# Nanobody mutations at a helix-and-strand site on the protease Prp

A glutamate near the end of a helix stands out on this face of Prp, a bacterial ribosomal processing cysteine protease. The starting nanobody surrounds it with CDR2, while CDR3 lies between that helix and a neighbouring strand. All structures and binding effects described here are calculated, and none is measured.

Target: MLEIRILDKKDAICVRAEGHTGYAEEGKDIVCAGVSALLQTLLMWLAEEYGDRLEVEKRKGFLQVTFPAEEKSRFVFSVFLKGLREIERIYSKHLDIKEVKNDV

Starting nanobody: QVQLQESGGGLVQAGGSLRLSCAASGTTISRNLAGWYRQAPGKEREFVATISYTGRIRYADSVKGRFTISRDNAKNTVYLQMNSLKPEDTAVYYCAVLDVRISFDSEKSYYWGQGTQVTVSS

A model of the two together, with the target as the first chain:
Amino acid sequence: MLEIRILDKKDAICVRAEGHTGYAEEGKDIVCAGVSALLQTLLMWLAEEYGDRLEVEKRKGFLQVTFPAEEKSRFVFSVFLKGLREIERIYSKHLDIKEVKNDV
Amino acid sequence: QVQLQESGGGLVQAGGSLRLSCAASGTTISRNLAGWYRQAPGKEREFVATISYTGRIRYADSVKGRFTISRDNAKNTVYLQMNSLKPEDTAVYYCAVLDVRISFDSEKSYYWGQGTQVTVSS
């Protein structure tokens, strides 16, 4: 299972993806391919808009991205999150998404 | 192995010009976010300019209108043309590349050059 955790702070959003979708073997996992395409596109947009204000941490089975939270980034992120949620809805045994807001 | 090599720094009179170059190996500048940062003694490193894989350019307000970032994809090189230089532009200038690939393999996301000194005398 791939777990995506979204921490929504007042001035930043942190997206952490950890694990593996495990739908099929490498090169044939359509769930992994769909999630990867969405996350890759989001990261490319974030990098262009935020540059050095973008924090990225990568290792095997782990990706964490932190970006400034403002009207523009929230709007763009919501489009990608819609796509990720649809994949989760269809392949719920392979992708789990949780949003956590930092209220205090 | 990613390597970034800056060149073109030096001593120049106020009002003068310099052109910095950053040659990259082990990564493709045109597929990533490339840019210039600077650090004066006793200060934090600050953003100067970036050019993205779509050609979108950003400048710090302090250099806008005086500095121009560009790249040559055939040479895998990014440039910073610095005009109308001021004493406050004195700093070590660093080339940087942000690797935007999202593979889950463990790798560095940011690569930095060794820096090149720019000194602007009054």

Numbering is sequential along each chain. Mutations always refer to the binder, and each design is compared with its parent, the best design up to that point.

## The CDR3 and CDR2 contact patches

The first design combines F104W and Y110A in CDR3. Phe104 lies along target residues Lys60 to Leu63, and Tyr110 hydrogen-bonds to the backbone of target Leu54. The design comes out behind in the prediction. The tryptophan reaches target Leu2, Ala17, Ser36 and Leu39, but the alanine makes no lasting contact and binder Ile102 loses target Ser36. Either the missing tyrosine bond or crowding by the larger ring could be responsible.

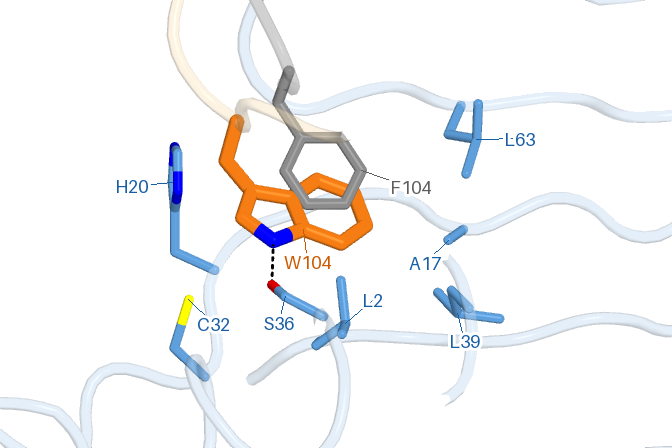
F104W near target Leu2, Ala17, Ser36 and Leu39, with the old side chain gray, the new one orange and target residues blue. Here and below, any dashes link polar atoms that lie close in one sampled model; the text goes by what most predictions agree on, which may be fewer bonds.

T54L and R58N in CDR2 are tested with R101N in CDR3. Binder Thr54 hydrogen-bonds to target Glu48, binder Arg58 grazes Glu48 and Glu49, and binder Arg101 bonds through its backbone to target Lys58. Predicted binding is reduced. The backbone bond at 101 survives, the leucine only rests against Glu48, and the asparagine at 58 is out of reach. Weaker polar pairing with the glutamates is a possible cause.

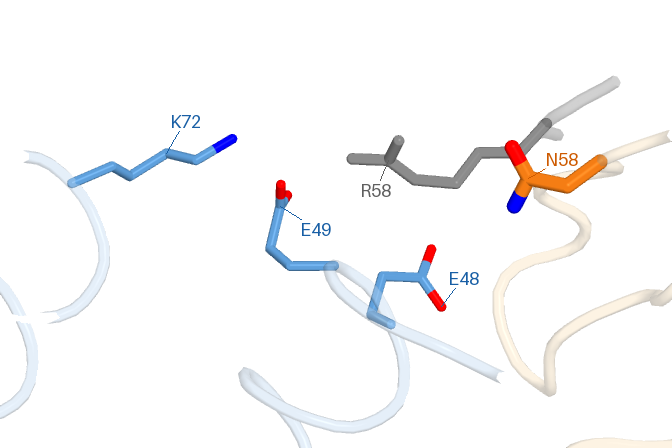
R58N with target Glu48 and Glu49.

The next design carries R58K, I102R and S109K. Binder Arg58 skirts the glutamates, Ile102 fills a pocket formed by target Ser36, Leu39, Gln40, Leu43 and Leu63, and Ser109 touches target Val56. Predicted binding falls sharply, and the complex cannot be modelled reliably. A charge in the largely hydrophobic pocket is the likeliest problem, though it is not tested alone.

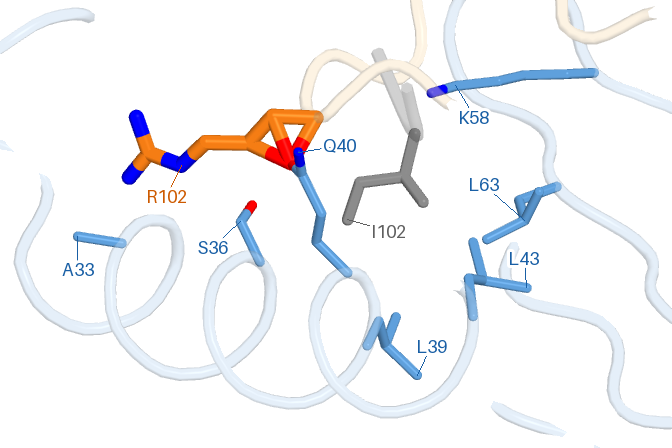
I102R among target Ser36, Leu39, Gln40, Leu43 and Leu63.

S52D and Y53F alter CDR2, where Ser52 hydrogen-bonds to target Glu48 and Tyr53 bonds to the backbone of target Met44 while touching both residues. The pair comes out far behind in the prediction, with no dependable placement. Aspartate would be expected to repel Glu48, and phenylalanine lacks the tyrosine's hydroxyl.

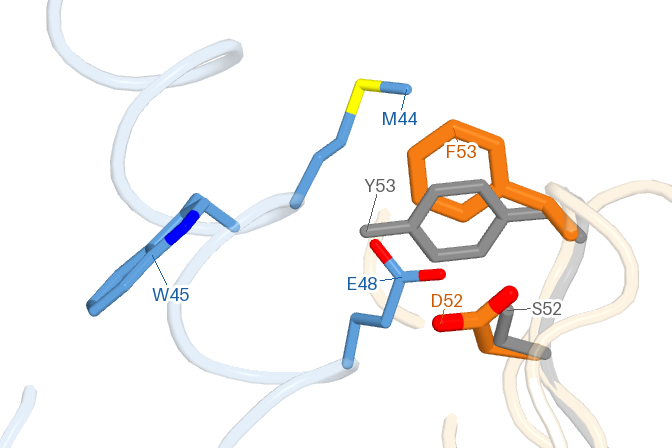
S52D and Y53F near target Met44 and Glu48, with the variant laid onto the parent's pose.

R58N is then made alone, replacing the arginine at the fringe of target Glu48 and Glu49. Predicted binding is reduced, and the binder's position becomes uncertain. Such light contacts explain little, but asparagine may be too short to be useful here.

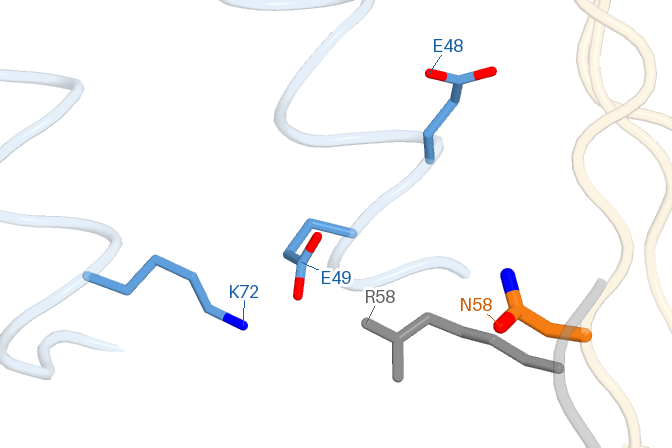
The single mutation R58N beside target Glu48 and Glu49.

V100L and F104Y return to CDR3. Val100 touches target Met44 and makes a backbone hydrogen bond to Gln40, while Phe104 follows the stretch from target Lys60 to Leu63. This design comes out ahead in the prediction and becomes the parent. Leu100 keeps the bond and reaches target Leu43 and Ala47, whereas Tyr104 only brushes Lys60. Binder Leu98 gains target Val56, and binder Ser109 bonds to the backbone of target Lys58. Better coverage of the hydrophobic helix face may outweigh the contacts lost at 104.

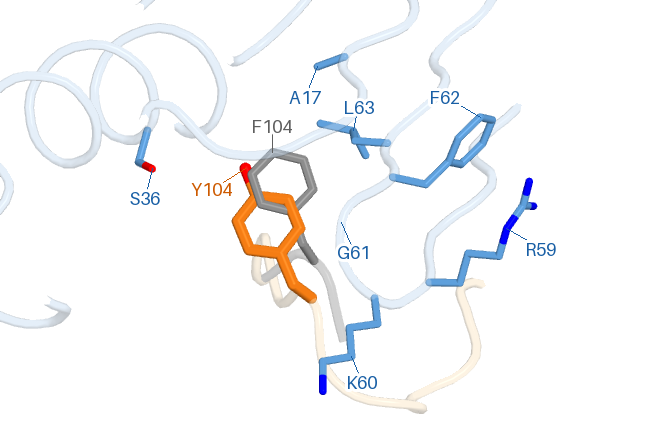
F104Y beside target Lys60, Gly61, Phe62 and Leu63.

## Around the helix and its pocket

Y53A and Y110I replace the tyrosines that hydrogen-bond to the backbones of target Met44 and Leu54, respectively. Predicted binding is greatly reduced. Neither replacement holds a contact, binder Arg58 loses target Tyr50, and the bond from binder Ser109 to target Lys58 disappears. Removing anchors from both loops at once probably loosens the interface.

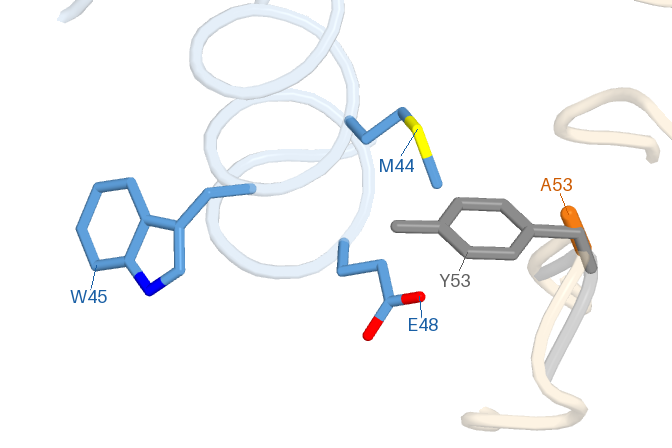
Y53A near target Met44, Trp45 and Glu48.

L33F, S52F and K108S span all three CDRs. In the parent, Leu33 rests on target Gly51, Ser52 bonds to target Glu48, and Lys108 lightly touches target Lys58. The prediction puts this design far behind and yields no trustworthy complex. Phenylalanine cannot supply the serine's hydrogen bond, and the added rings may not fit against the helix end.

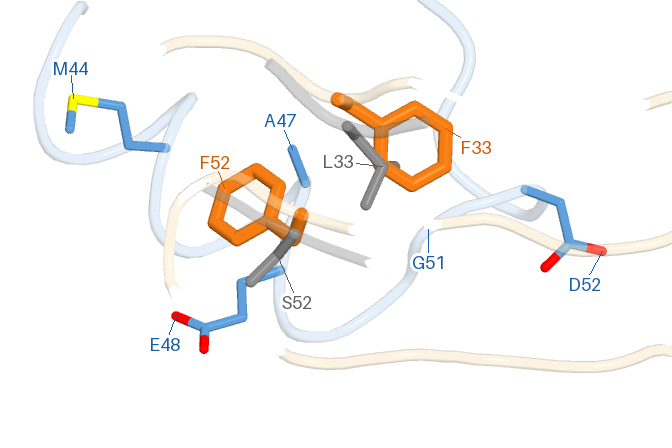
L33F and S52F near target Ala47, Glu48 and Gly51.

I102S changes only the binder residue that sits against target Leu39, Gln40 and Leu63. The loss in predicted binding is large. The serine leaves the pocket and hydrogen-bonds to target Lys58, while binder Asp99 loses its salt bridge and backbone bond to that lysine and binder Leu98 loses target Val56. A hydrophobic side chain at 102 appears to hold the whole loop in position.

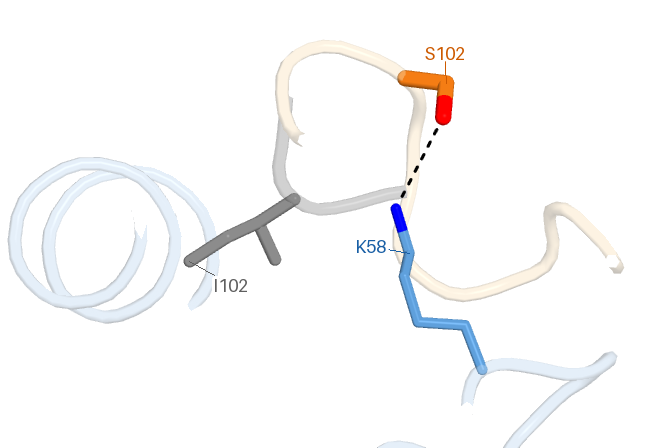
I102S and target Lys58, with the old binder laid onto the new pose.

R58F is another single mutation, at a CDR2 arginine that in this parent leans on target Tyr50. Predicted binding is improved, and the mutation is carried forward. The phenylalanine covers both Tyr50 and Gly51. A flat ring probably suits this surface, where glycine leaves the backbone exposed, better than a flexible charged chain does.

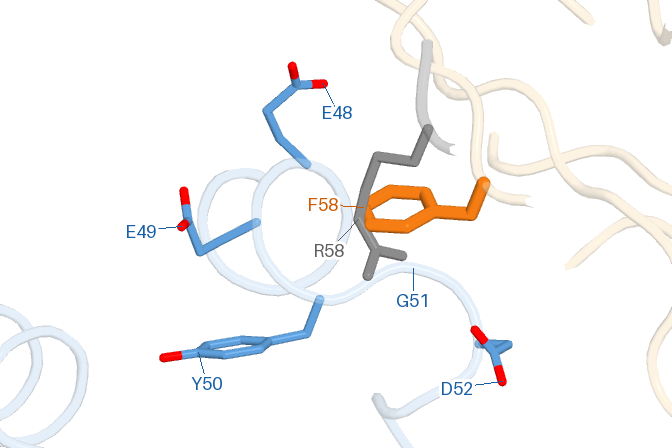
R58F beside target Glu49, Tyr50 and Gly51.

## The strand edge and the glutamate pair

T54V, E107D and S109T are chemically modest changes. Thr54 hydrogen-bonds to target Glu48, Glu107 skims target Lys58 to Lys60, and Ser109 bonds to the backbones of target Val56 and Lys58. Together they come out far behind in the prediction. Valine makes no bond to Glu48, and binder Ser52 loses its own. Thr109 keeps the bond to Lys58 but not to Val56, and binder Asp99 loses its backbone bond to Lys58. These combined losses may account for the drop, despite new contacts from binder Phe58 and Lys108.

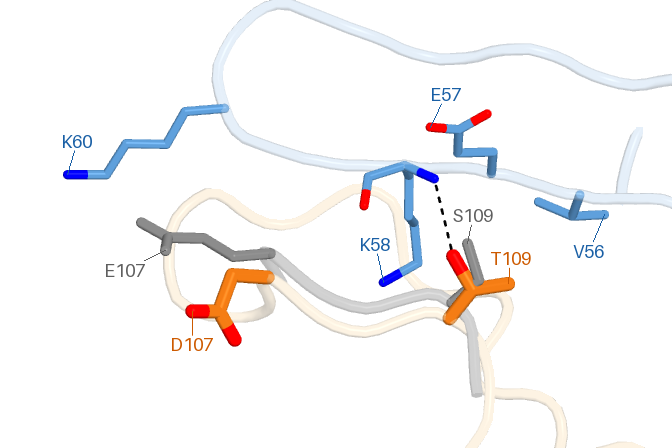
S109T and E107D along target Val56, Glu57, Lys58 and Lys60.

R56Y replaces the CDR2 arginine that forms a salt bridge with target Glu49 and a hydrogen bond to the backbone of Glu48. Predicted binding drops steeply, and no reliable arrangement emerges. As the only mutation, it suggests that this acidic helix end needs the arginine's charge and reach.

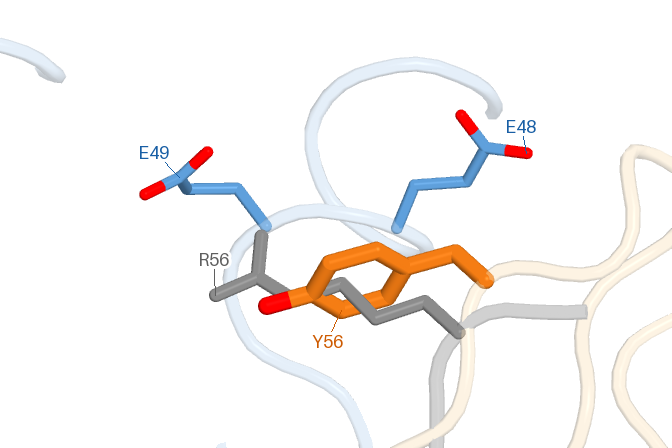
R56Y beside target Glu48 and Glu49.

K108R and S109A sit along the target strand, where Lys108 grazes target Lys58 and Ser109 bonds to the backbones of Val56 and Lys58. The design comes out ahead in the prediction and is the new parent. Arg108 remains peripheral, while Ala109 lies against target Val56, Glu57 and Lys58. The serine's bonds are thus dispensable in this pairing, perhaps because a methyl group fits closely against the strand.

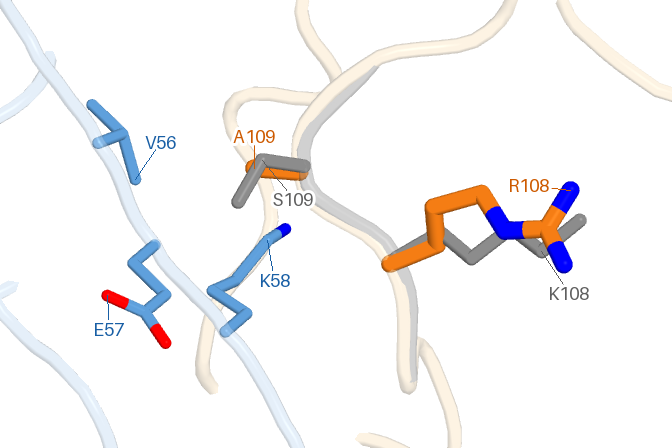
S109A and K108R along target Val56, Glu57 and Lys58.

S52K and A109Y change the serine bonded to target Glu48 and the alanine lying on the strand. Predicted binding is much reduced, and the docking is unresolved. Although lysine complements the glutamate's charge, both replacements may be too large for their spaces.

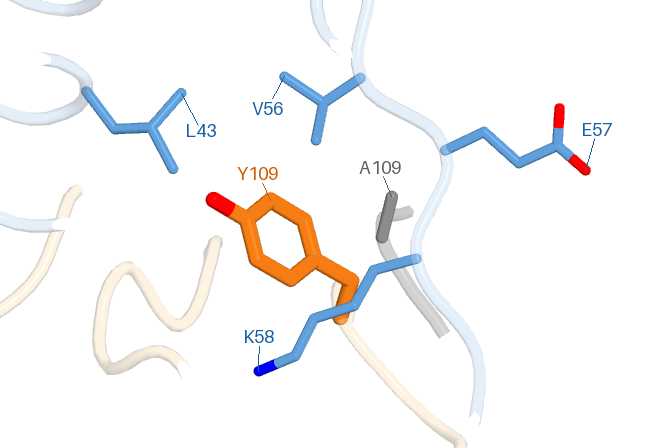
A109Y near target Leu43, Val56, Glu57 and Lys58.

## The helix face and the adjoining loop

T50L, Y53R and T54L remodel CDR2. Thr50 just reaches target Gly51, Tyr53 contacts target Met44 and Glu48, and Thr54 hydrogen-bonds to Glu48. The prediction places this design ahead, and all three mutations are kept. Binder Leu50 contacts target Gly51 and Asp52, and binder Arg53 lies on Met44. Positions 53 and 54 now both bond to Glu48 through their backbones, which may make up for the lost hydroxyls. T54L also appeared in an earlier design that fell behind, so its own contribution is unclear.

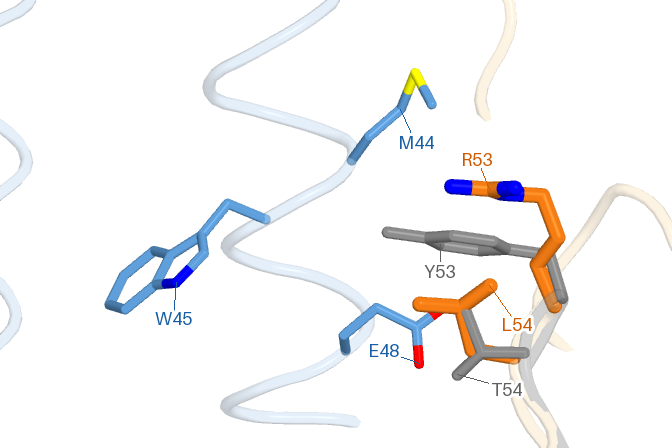
Y53R and T54L near target Met44, Trp45 and Glu48.

L98I, L100I and E107G follow in CDR3. Leu98 touches target Val56, Leu100 covers target Leu43 and Ala47, and Glu107 has only marginal contact with target Lys58 and Arg59. Predicted binding is improved, making this the parent. Ile100 keeps the backbone bond to Gln40 and settles on Leu43 and Met44, but Ile98 has no stable contact and Gly107 stays peripheral. The contacts do not clearly explain the gain.

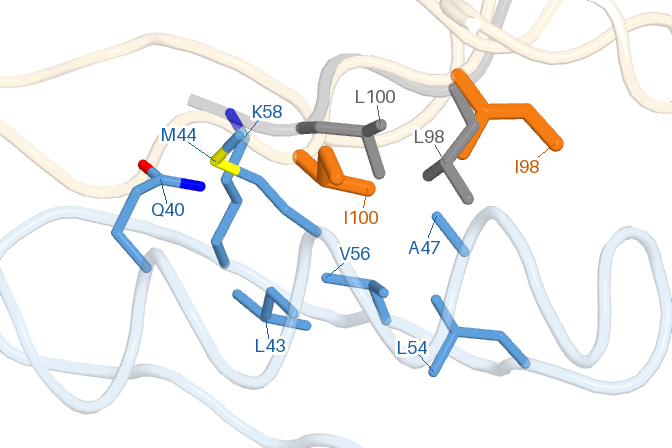
L100I and L98I near target Gln40, Leu43, Met44 and Val56.

F58R, G107E and R108K restore three starting residues. Binder Phe58 spans target Glu49, Tyr50 and Gly51, while Gly107 and Arg108 hardly reach target Lys58. The design comes out behind in the prediction. The arginine at 58 bonds to the backbone of target Tyr50 and forms a salt bridge with Asp52, but also approaches the like charge of target Arg53. Positions 107 and 108 stay marginal. The result agrees with the earlier preference for a ring at 58.

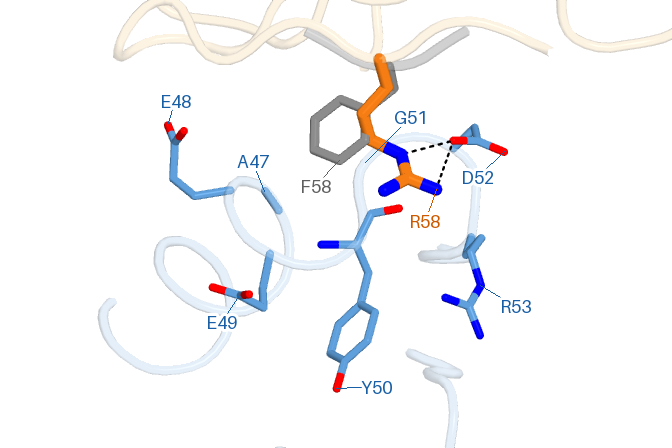
F58R among target Glu49, Tyr50, Gly51, Asp52 and Arg53.

I102V shortens the side chain in the pocket of target Ser36, Leu39, Gln40 and Leu63. Predicted binding is essentially unchanged, and the parent is retained. Valine keeps those contacts and the backbone bond to Gln40, and also touches Leu43. The pocket seems to accept either branched hydrophobic residue.

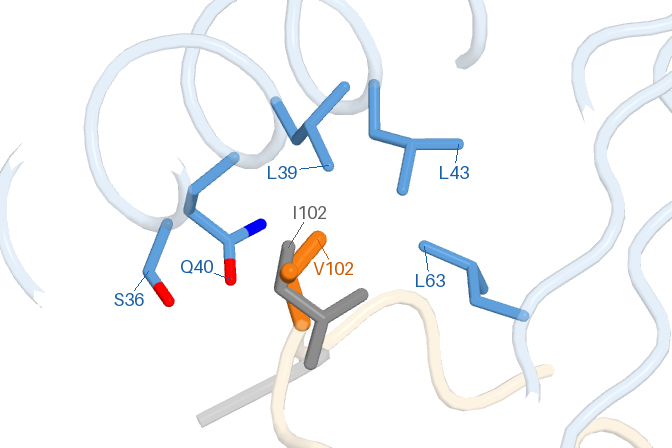
I102V among target Ser36, Leu39, Gln40, Leu43 and Leu63.

L54R, R56Q and A109M affect both loops. Binder Leu54 contacts target Glu48, Arg56 bonds to the Glu48 backbone and pairs with Glu49, and Ala109 touches target Val56 and Lys58. This design falls far behind in the prediction. The new residues at 54 and 109 preserve their predecessors' contacts, but the glutamine only grazes Glu48. As with R56Y, the lost salt bridge is the probable cause.

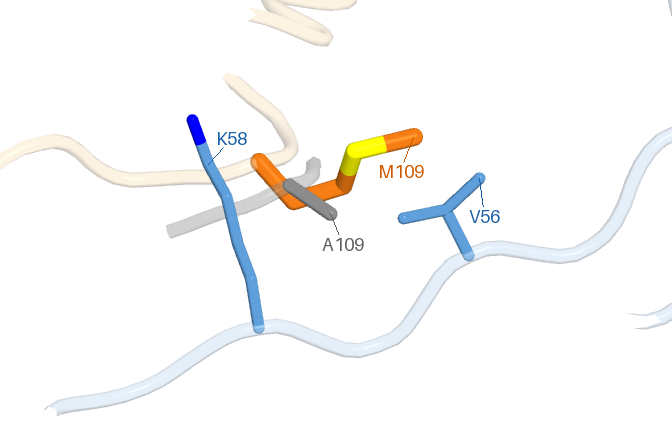
A109M against target Val56 and Lys58.

## What the site favors

The best design overall is the one that introduced L98I, L100I and E107G, and it also carries T50L, Y53R, T54L, R58F, F104Y, K108R and S109A. Its predicted binding is far better than that of the starting nanobody, and its interface is modelled with confidence.

Final nanobody: QVQLQESGGGLVQAGGSLRLSCAASGTTISRNLAGWYRQAPGKEREFVALISRLGRIFYADSVKGRFTISRDNAKNTVYLQMNSLKPEDTAVYYCAVIDIRISYDSGRAYYWGQGTQVTVSS

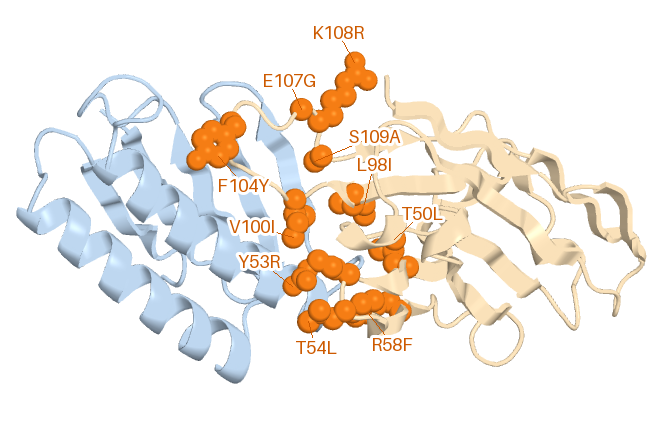
The final complex, with the target pale blue, the binder pale orange and side chains that differ from the start as orange spheres.

Single mutations give the clearest guidance. The predictions favor isoleucine or valine at binder position 102 for the pocket around target Leu39 and Leu63, arginine at 56 to pair with target Glu49, and phenylalanine at 58 over target Tyr50 and Gly51. They disfavor serine at 102, tyrosine at 56 and asparagine at 58.

The remaining preferences are less certain because they come from combined mutations. The predictions favor a small hydrogen-bond donor at binder position 52 for target Glu48, leucine or isoleucine at 100 against the helix, and alanine at 109 against the strand. The best design also uses leucine at 50 against target Asp52, and Asp99 and the backbone of Arg101 to hold target Lys58. Changes to avoid on this evidence are a charge at 102, bulk or negative charge at 52, larger residues at 109, and removal of Tyr110.